Client: How does a nanobody grip a site where greasy and aromatic side chains lie among charges and exposed loop backbone? That is the problem on my target, the cell envelope biogenesis protein OmpA from Gammaproteobacteria.

Target: MKFQKTLLAVAMVGTLTGCTMTQNQKTAVGAGVGAVVGGVLGHQVNDKNGRYVGAVLGALAGAAIGRYMTQQQQELEKVLASSGINVTRVDDATIKLNLPESITFAVDKSNLNPAVYPSLNQIAAVLNKYPKTAVHVLGFTDSTGSDEYNMGLSQRRAQAAASYLASQGVVQGRLAVRGYGEGYPIADNGTASGRAQNRRAEIYIRAIEKGNEQAAYNPIY

Starting nanobody: QVQLVETGGGLVQAGGSLRLSCATSGFTFSDFPMGWYRQAPGKERELVASIFIGGGTKYADSVKGRFTISRDNAKNTISLEMNSLKPDDTAVYYCNIQGPRRLRDKNWGQGTQVTVSS

The predicted pose of the binder on its target:
């Protein structure tokens, strides 16, 4: 497996070029409907149908998934307790991290707020300790602005967070990166408070199961 | 394991009222926007009412002013108060999350039948 060192340099420059969809990303969007699908720029591997093919550093027997994810959840809750990042258990195989815009990104920008770096370092450390997971890094906006602008912003934001995790040692092939624009509100876009909640990144951590390894990389949304 | 159990359907005359309830388990209920959906025979399932985290609501135009969605995070339940029912409201009603479609698609319950006679 090759780790592309140019991704670290490209992550600084690639944030500017991350708005351009690759042929594989275009194919995935055309086939997948509504969402940009891809990995970290420069390390994307997709099948002939445009689906992201993620790295498998290990896999879990089905009976082991619950305990593995509970242990990981507990570590994440501990290290993120005062961060403003909410940790949610979605099911036996899935943990969600909610990263509000206000603590994660510079105001109205896709570059990271430096204040979030300690939290992302801790997330990366846990992801490195628990390598038998797929890591989905998802971007979202509120309903203000055009659909196209919001899709681009959300993709760039997800890419910035994913590139930072990769710089902290998370294997790039584990990182599935997607922008969703305004398509999936969690709160009321009619209020300022609701729009603030919709402006976010989400990280979904999914266990890789023996005999069905790529299913962990199926789109969350 | 996520479970969604809908109850409270039945046969009512036009102009009548019903209250649907959805008991949920197996996920962190308060962290998800929730919805009531309905599916008439031969039609696609459609979202009719939404309740977001924090309690904000949104309704399909066809039910606005007649239906009221609510949630109880302590009991992990959502409800749909349906008033001024019309024959066009006849459908199987389902609750689910409004978040990730792939998670939602695994979790559909049996639904509860609402039949509105004229």

Consultant: It has to cover nonpolar surface while finding partners for the polar groups it buries. Every structure and binding outcome here is computed, not measured. Numbering is sequential along each chain, with no antibody scheme, and each round modifies the best design so far, the parent.

Client: If the binder carries phenylalanine 27 to glycine, in CDR1, does binding get stronger?

Consultant: Yes, it is predicted to get far stronger, and this becomes the parent. The starting design has no reliable placement, whereas this one docks with Gly27 grazing target Val90. Glycine offers little contact, so the gain may come from removing an obstructive ring or letting the loop bend.

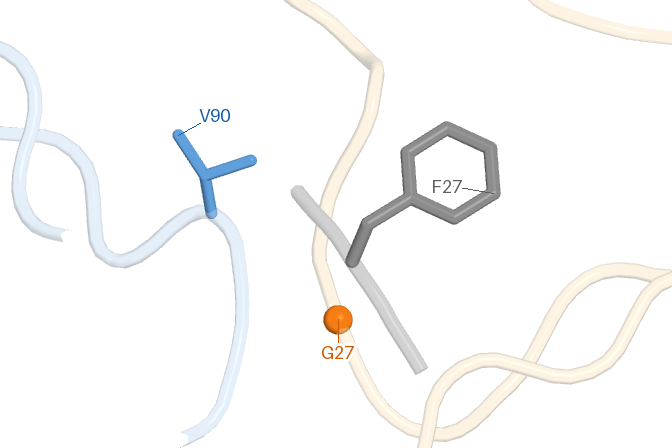
Phenylalanine 27 to glycine near target Val90, with old side chains gray, new ones orange and target residues blue. Here and below, any dashes link polar atoms that lie close in one sampled model; the text follows the consensus of the predictions, so the two can differ.

Client: What is the expected outcome of isoleucine 53 to threonine, in CDR2?

Consultant: Probably diminished binding. Ile53 pairs backbones with target Ile186 and rests against that residue and Gln197. Threonine still hydrogen-bonds to the Ile186 backbone but loses the packing, suggesting that nonpolar bulk matters here.

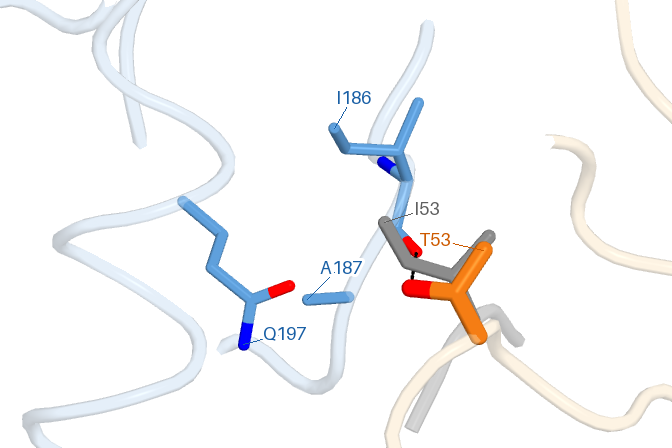
Isoleucine 53 to threonine, with target Ile186, Ala187 and Gln197.

Client: Does glycine 27 to leucine, with phenylalanine 52 to asparagine in CDR2, hurt or help?

Consultant: It hurts badly in the prediction, leaving no dependable docking. The parent's Phe52 covers target Ile186, Ala187 and Asp188, which a small amide is unlikely to match. Leucine also restores bulk at 27, so either mutation could be responsible.

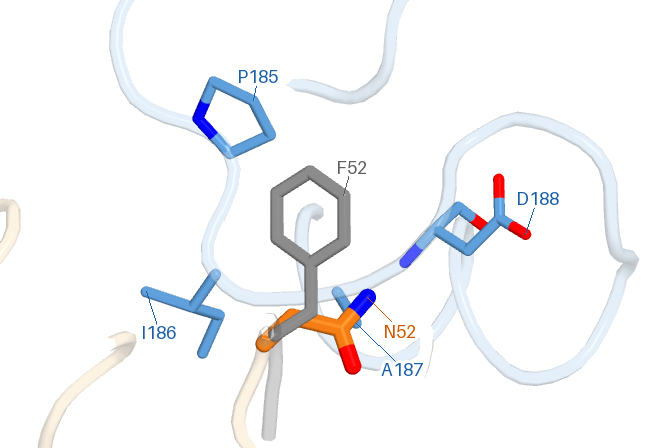
Phenylalanine 52 to asparagine, overlaid on the parent's pose beside target Pro185 through Asp188.

Client: Is it worth pursuing aspartate 31 to asparagine, phenylalanine 32 to valine, arginine 101 to valine and arginine 102 to threonine together?

Consultant: No, predicted binding is worse. In CDR1, Asp31 hydrogen-bonds to target Thr88 and Lys96, and Phe32 lies against target Val90 and Lys96; neither replacement holds a contact. In CDR3, Val101 takes over Arg102's backbone pairing with target Ile220, and Thr102 bonds to target Arg206, apparently without making up the loss.

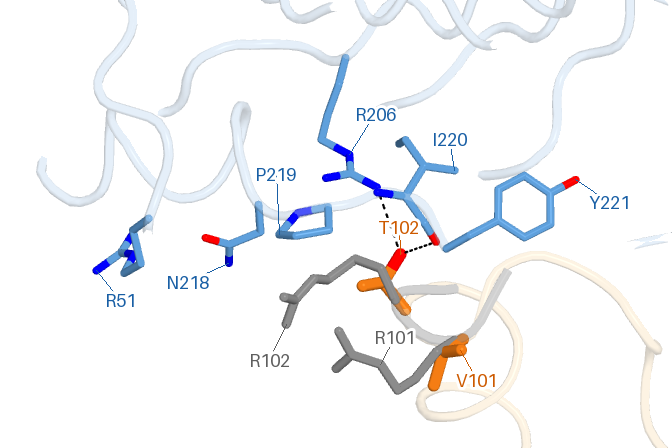
Arginine 102 to threonine and arginine 101 to valine, with target residues including Arg206 and Ile220.

Client: Would glycine 26 to isoleucine, in CDR1, strengthen binding?

Consultant: No, it is predicted to weaken sharply instead. Neither residue steadily touches the target, yet binder Val2, Asp31 and Ile53 lose contacts with target Asp91, Lys96 and Gln197, respectively. Perhaps the loop needs a backbone shape that branched isoleucine resists.

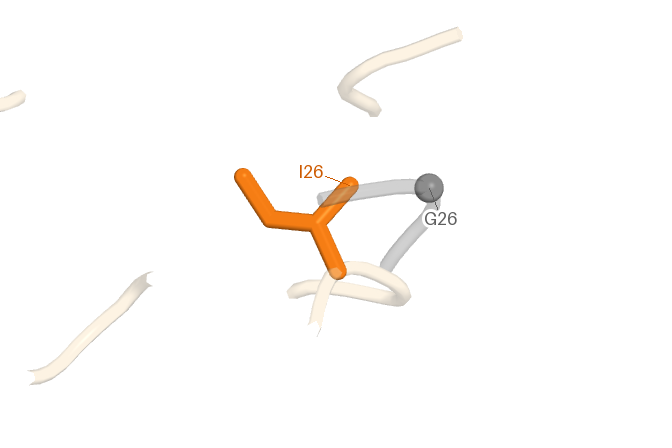
Glycine 26 to isoleucine, with the parent overlaid on the new pose and no target residue close enough to draw.

Client: What should I expect from glycine 27 to leucine with arginine 101 to leucine?

Consultant: Probably weaker binding. Leu101 reaches target Tyr184, where arginine only brushes Ile220 and Tyr221. But Leu27 finds no partner, and binder Val2, Asp31 and Phe32 all lose contacts. Bulk at 27 may again disturb CDR1, though this round doesn't isolate it.

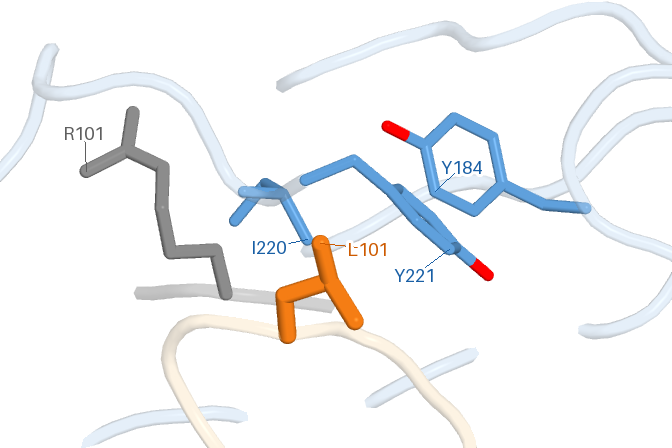
Arginine 101 to leucine, with target Tyr184, Ile220 and Tyr221.

Client: Do glycine 99 to phenylalanine and arginine 102 to aspartate, both in CDR3, hurt or help?

Consultant: They help predicted binding, and this is the new parent. Where glycine only skims the surface, Phe99 settles against target Tyr184, Pro185 and Tyr221. Asp102 gives up arginine's contacts with target Asn218 and Pro219, keeps the backbone pairing with Ile220 and adds a salt bridge to Arg206. Both added packing and complementary charge plausibly contribute.

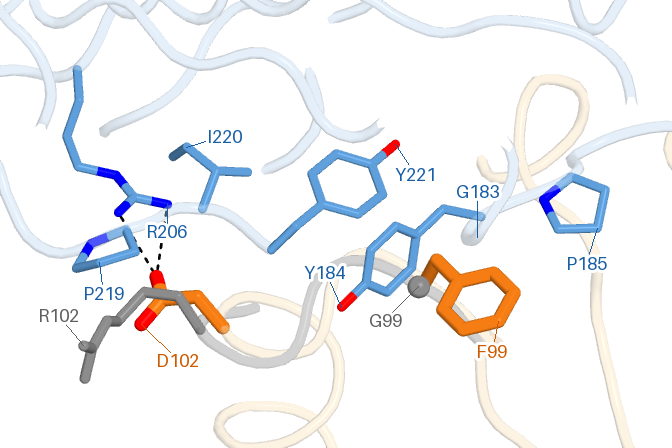
Arginine 102 to aspartate and glycine 99 to phenylalanine, with target residues including Tyr184, Arg206 and Tyr221.

Client: Is proline 100 to isoleucine, in CDR3, worth pursuing?

Consultant: No, it is expected to bind worse. Pro100 touches target Tyr204, Ile220 and Tyr221, while isoleucine keeps only Tyr204, and CDR1 contacts with target Lys96 fall away. Both side chains are nonpolar, so proline's shape or rigidity probably matters.

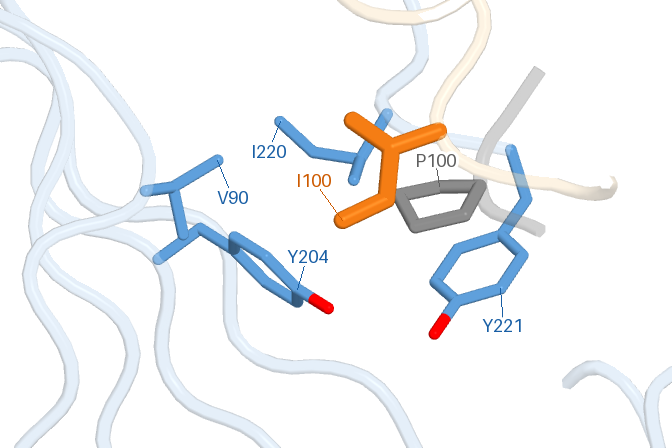
Proline 100 to isoleucine, with target Val90, Tyr204, Ile220 and Tyr221.

Client: Would binding strengthen with aspartate 31 to tryptophan, phenylalanine 99 to isoleucine, proline 100 to tyrosine and leucine 103 to lysine?

Consultant: No, modelled binding is far weaker. The binder shifts: Trp31 meets target Asn86 and Asn98, while Ile99 and Tyr100 leave the target's tyrosines for its Val90 and Asp91. Lys103 loses leucine's contact with Val90, and binder Asp102 loses its salt bridge and backbone pairing. The new contacts seem a poor trade for those anchors.

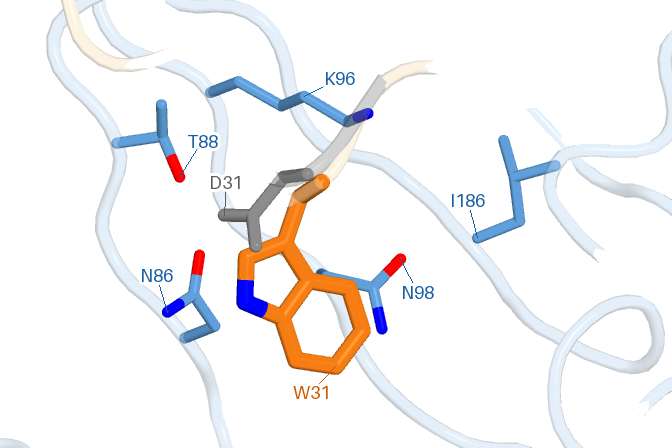
Aspartate 31 to tryptophan, with target residues including Asn86, Lys96 and Asn98.

Client: What is the likely outcome of phenylalanine 32 to tyrosine?

Consultant: Probably unchanged binding, so the parent stays. Tyr32 sits more loosely against target Val90 and Lys96 and just reaches Tyr204. Binder Phe52 gains target Pro185 while binder Pro100 loses Tyr204, changes that may cancel.

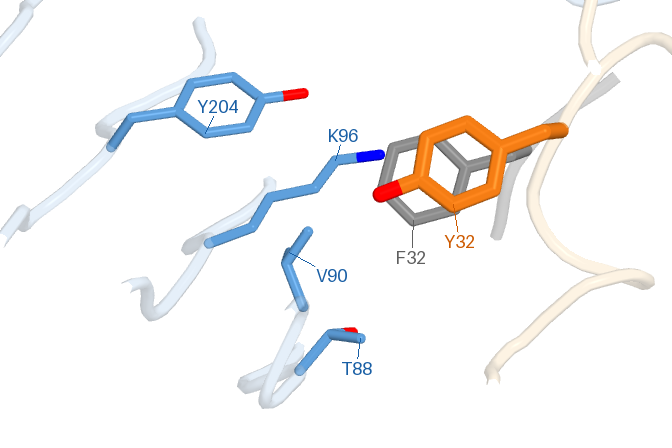
Phenylalanine 32 to tyrosine, with target Thr88, Val90, Lys96 and Tyr204.

Client: Does proline 33 to asparagine, in CDR1, with phenylalanine 52 to methionine hurt or help?

Consultant: It hurts, by prediction. Asn33 trades proline's packing against target Ile186 for a bond to the Pro185 backbone, and Met52 covers target Pro185 through Ala187 but misses Asp188. The binder moves, gaining CDR2 backbone bonds but losing its Asp31 hydrogen bonds, so one loop seems to gain at another's expense.

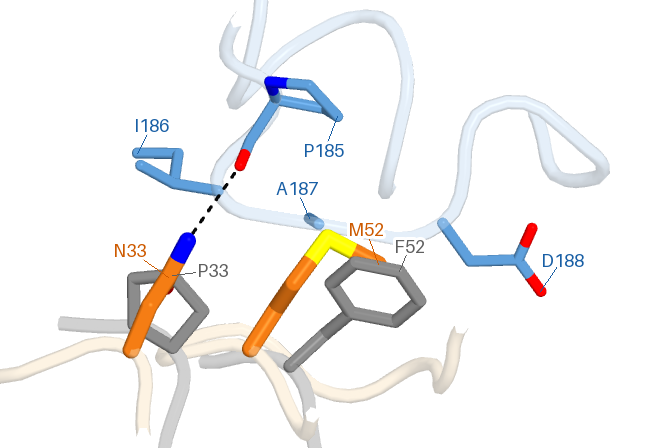
Phenylalanine 52 to methionine and proline 33 to asparagine, with target Pro185 through Asp188.

Client: Is a variant with phenylalanine 32 to isoleucine, isoleucine 53 to threonine, phenylalanine 99 to proline and arginine 101 to isoleucine worth pursuing?

Consultant: No, computed binding is far worse. Ile32, Pro99 and Ile101 all find surface to lean on, but Thr53 loses target Ile186, Pro99 misses target Pro185, and Ile101 lacks arginine's bond to the target Tyr221 backbone. Binder Asp31 also loses its hydrogen bonds. No single mutation can take the blame.

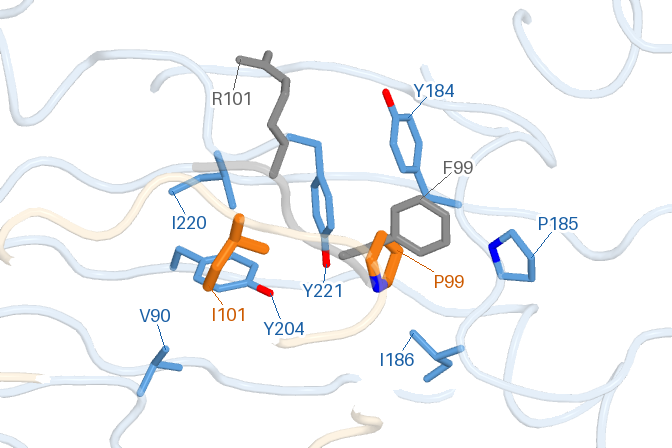
Phenylalanine 99 to proline and arginine 101 to isoleucine, with target residues including Tyr184, Tyr204 and Tyr221.

Client: If the binder carries glutamine 98 to leucine, in CDR3, does binding get stronger?

Consultant: No, predicted binding stays about the same, and the parent is kept. Neither side chain has a lasting target contact, which may explain the tolerance, although binder Pro100 slips off target Tyr204.

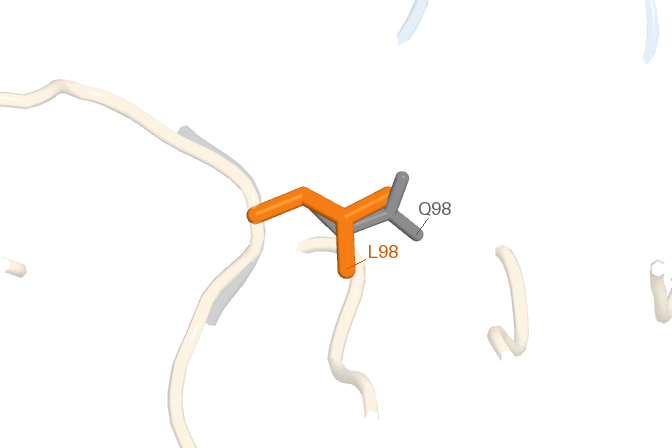
Glutamine 98 to leucine, with no target residue close enough to draw.

Client: What do you expect from phenylalanine 32 to isoleucine, phenylalanine 52 to threonine, glycine 54 to histidine and phenylalanine 99 to tyrosine?

Consultant: Probably greatly diminished binding. Ile32 loses target Lys96, Thr52 loses target Ala187 and Asp188, and Tyr99 exchanges target Pro185 for Ile220. Thr52 and His54 engage target Gln197, but binder Ile53 lets go of it. Removing the rings at 32 and 52 is a plausible cost, though not an isolated one.

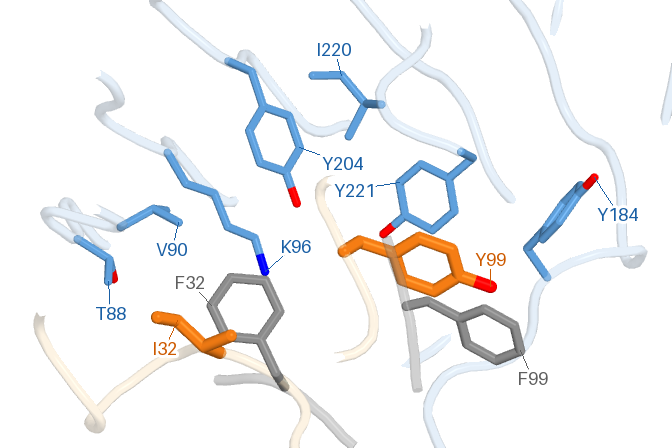
Phenylalanine 99 to tyrosine and phenylalanine 32 to isoleucine, with target residues including Val90, Lys96 and Tyr184.

Client: Does proline 100 to tyrosine with aspartate 102 to glutamine hurt or help?

Consultant: It hurts predicted binding severely. Tyr100 hydrogen-bonds to target Lys96 and Tyr221 but abandons Tyr204 and Ile220. Neutral Gln102 rests against target Asn218, without the salt bridge, and backbone pairing with Ile220 passes to binder Arg101. Losing both stiffness and charge may unseat CDR3.

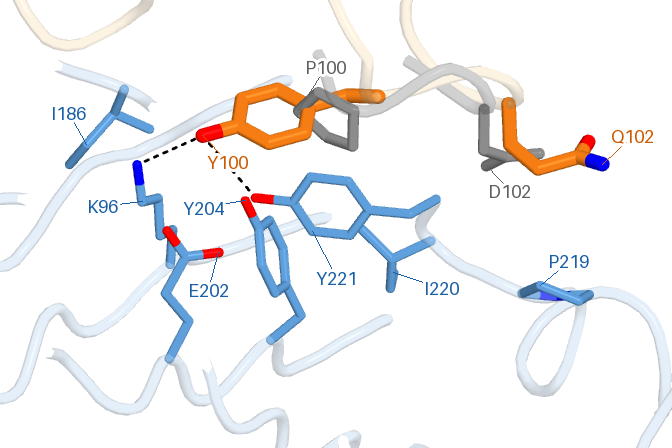
Proline 100 to tyrosine and aspartate 102 to glutamine, with target residues including Lys96, Ile220 and Tyr221.

Client: Is it worth combining phenylalanine 32 to tyrosine, glutamine 98 to leucine, arginine 101 to lysine and leucine 103 to isoleucine?

Consultant: Yes, it is predicted to bind better, and it becomes the parent. Tyr32 keeps target Val90 and Lys96 and adds packing and a hydrogen bond with Tyr204. Ile103 keeps Val90 and also reaches Tyr204, which binder Pro100 releases. Lys101 stays against target Tyr221 without arginine's hydrogen bond. The mutations at 32 and 98 are each neutral alone, so the gain presumably involves 101, 103 or the combination.

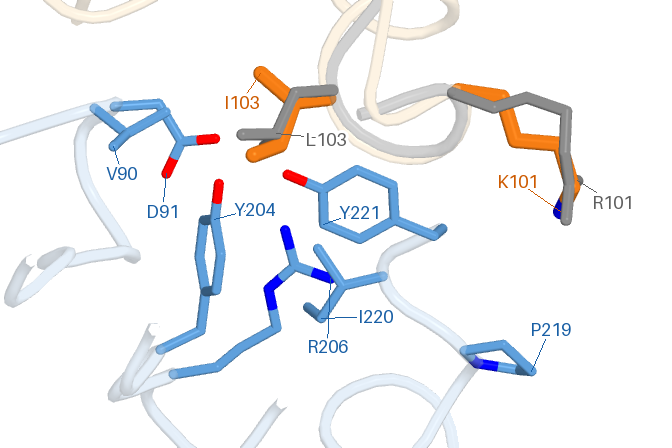
Leucine 103 to isoleucine and arginine 101 to lysine, with target residues including Val90, Tyr204 and Tyr221.

Client: Which design comes out best overall?

Consultant: That one, with a confidently modelled interface and far better predicted binding than the start. It carries forward Gly27, Tyr32, Leu98, Phe99, Lys101, Asp102 and Ile103.

Final nanobody: QVQLVETGGGLVQAGGSLRLSCATSGGTFSDYPMGWYRQAPGKERELVASIFIGGGTKYADSVKGRFTISRDNAKNTISLEMNSLKPDDTAVYYCNILFPKDIRDKNWGQGTQVTVSS

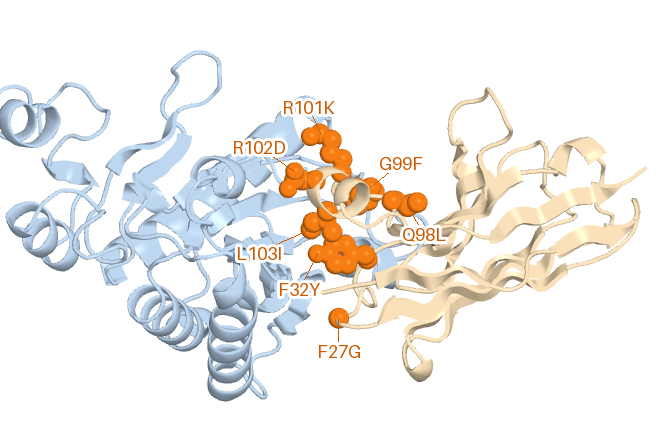
The final complex, target pale blue and binder pale orange, with side chains that differ from the start as orange spheres.

Client: So what does this target want from a binder?

Consultant: The predictions favor nonpolar packing pinned by polar bonds in all three loops. In CDR1, that means Asp31 for target Thr88 and Lys96, an aromatic ring at 32 over target Val90, and Pro33 against target Ile186. In CDR2, they favor aromatic Phe52 and nonpolar Ile53 along the target's Ile186 loop. In CDR3, they favor a ring at 99 and proline at 100 against the target's tyrosines, an acid at 102 that meets target Arg206 while pairing backbones with Ile220, and a branched nonpolar side chain at 103.

They disfavor bulk at binder positions 26 and 27, threonine at 53, and replacing Pro100. Combinations that strip the rings from 32, 52 or 99 also fare poorly in the models, even when they add hydrogen bonds elsewhere.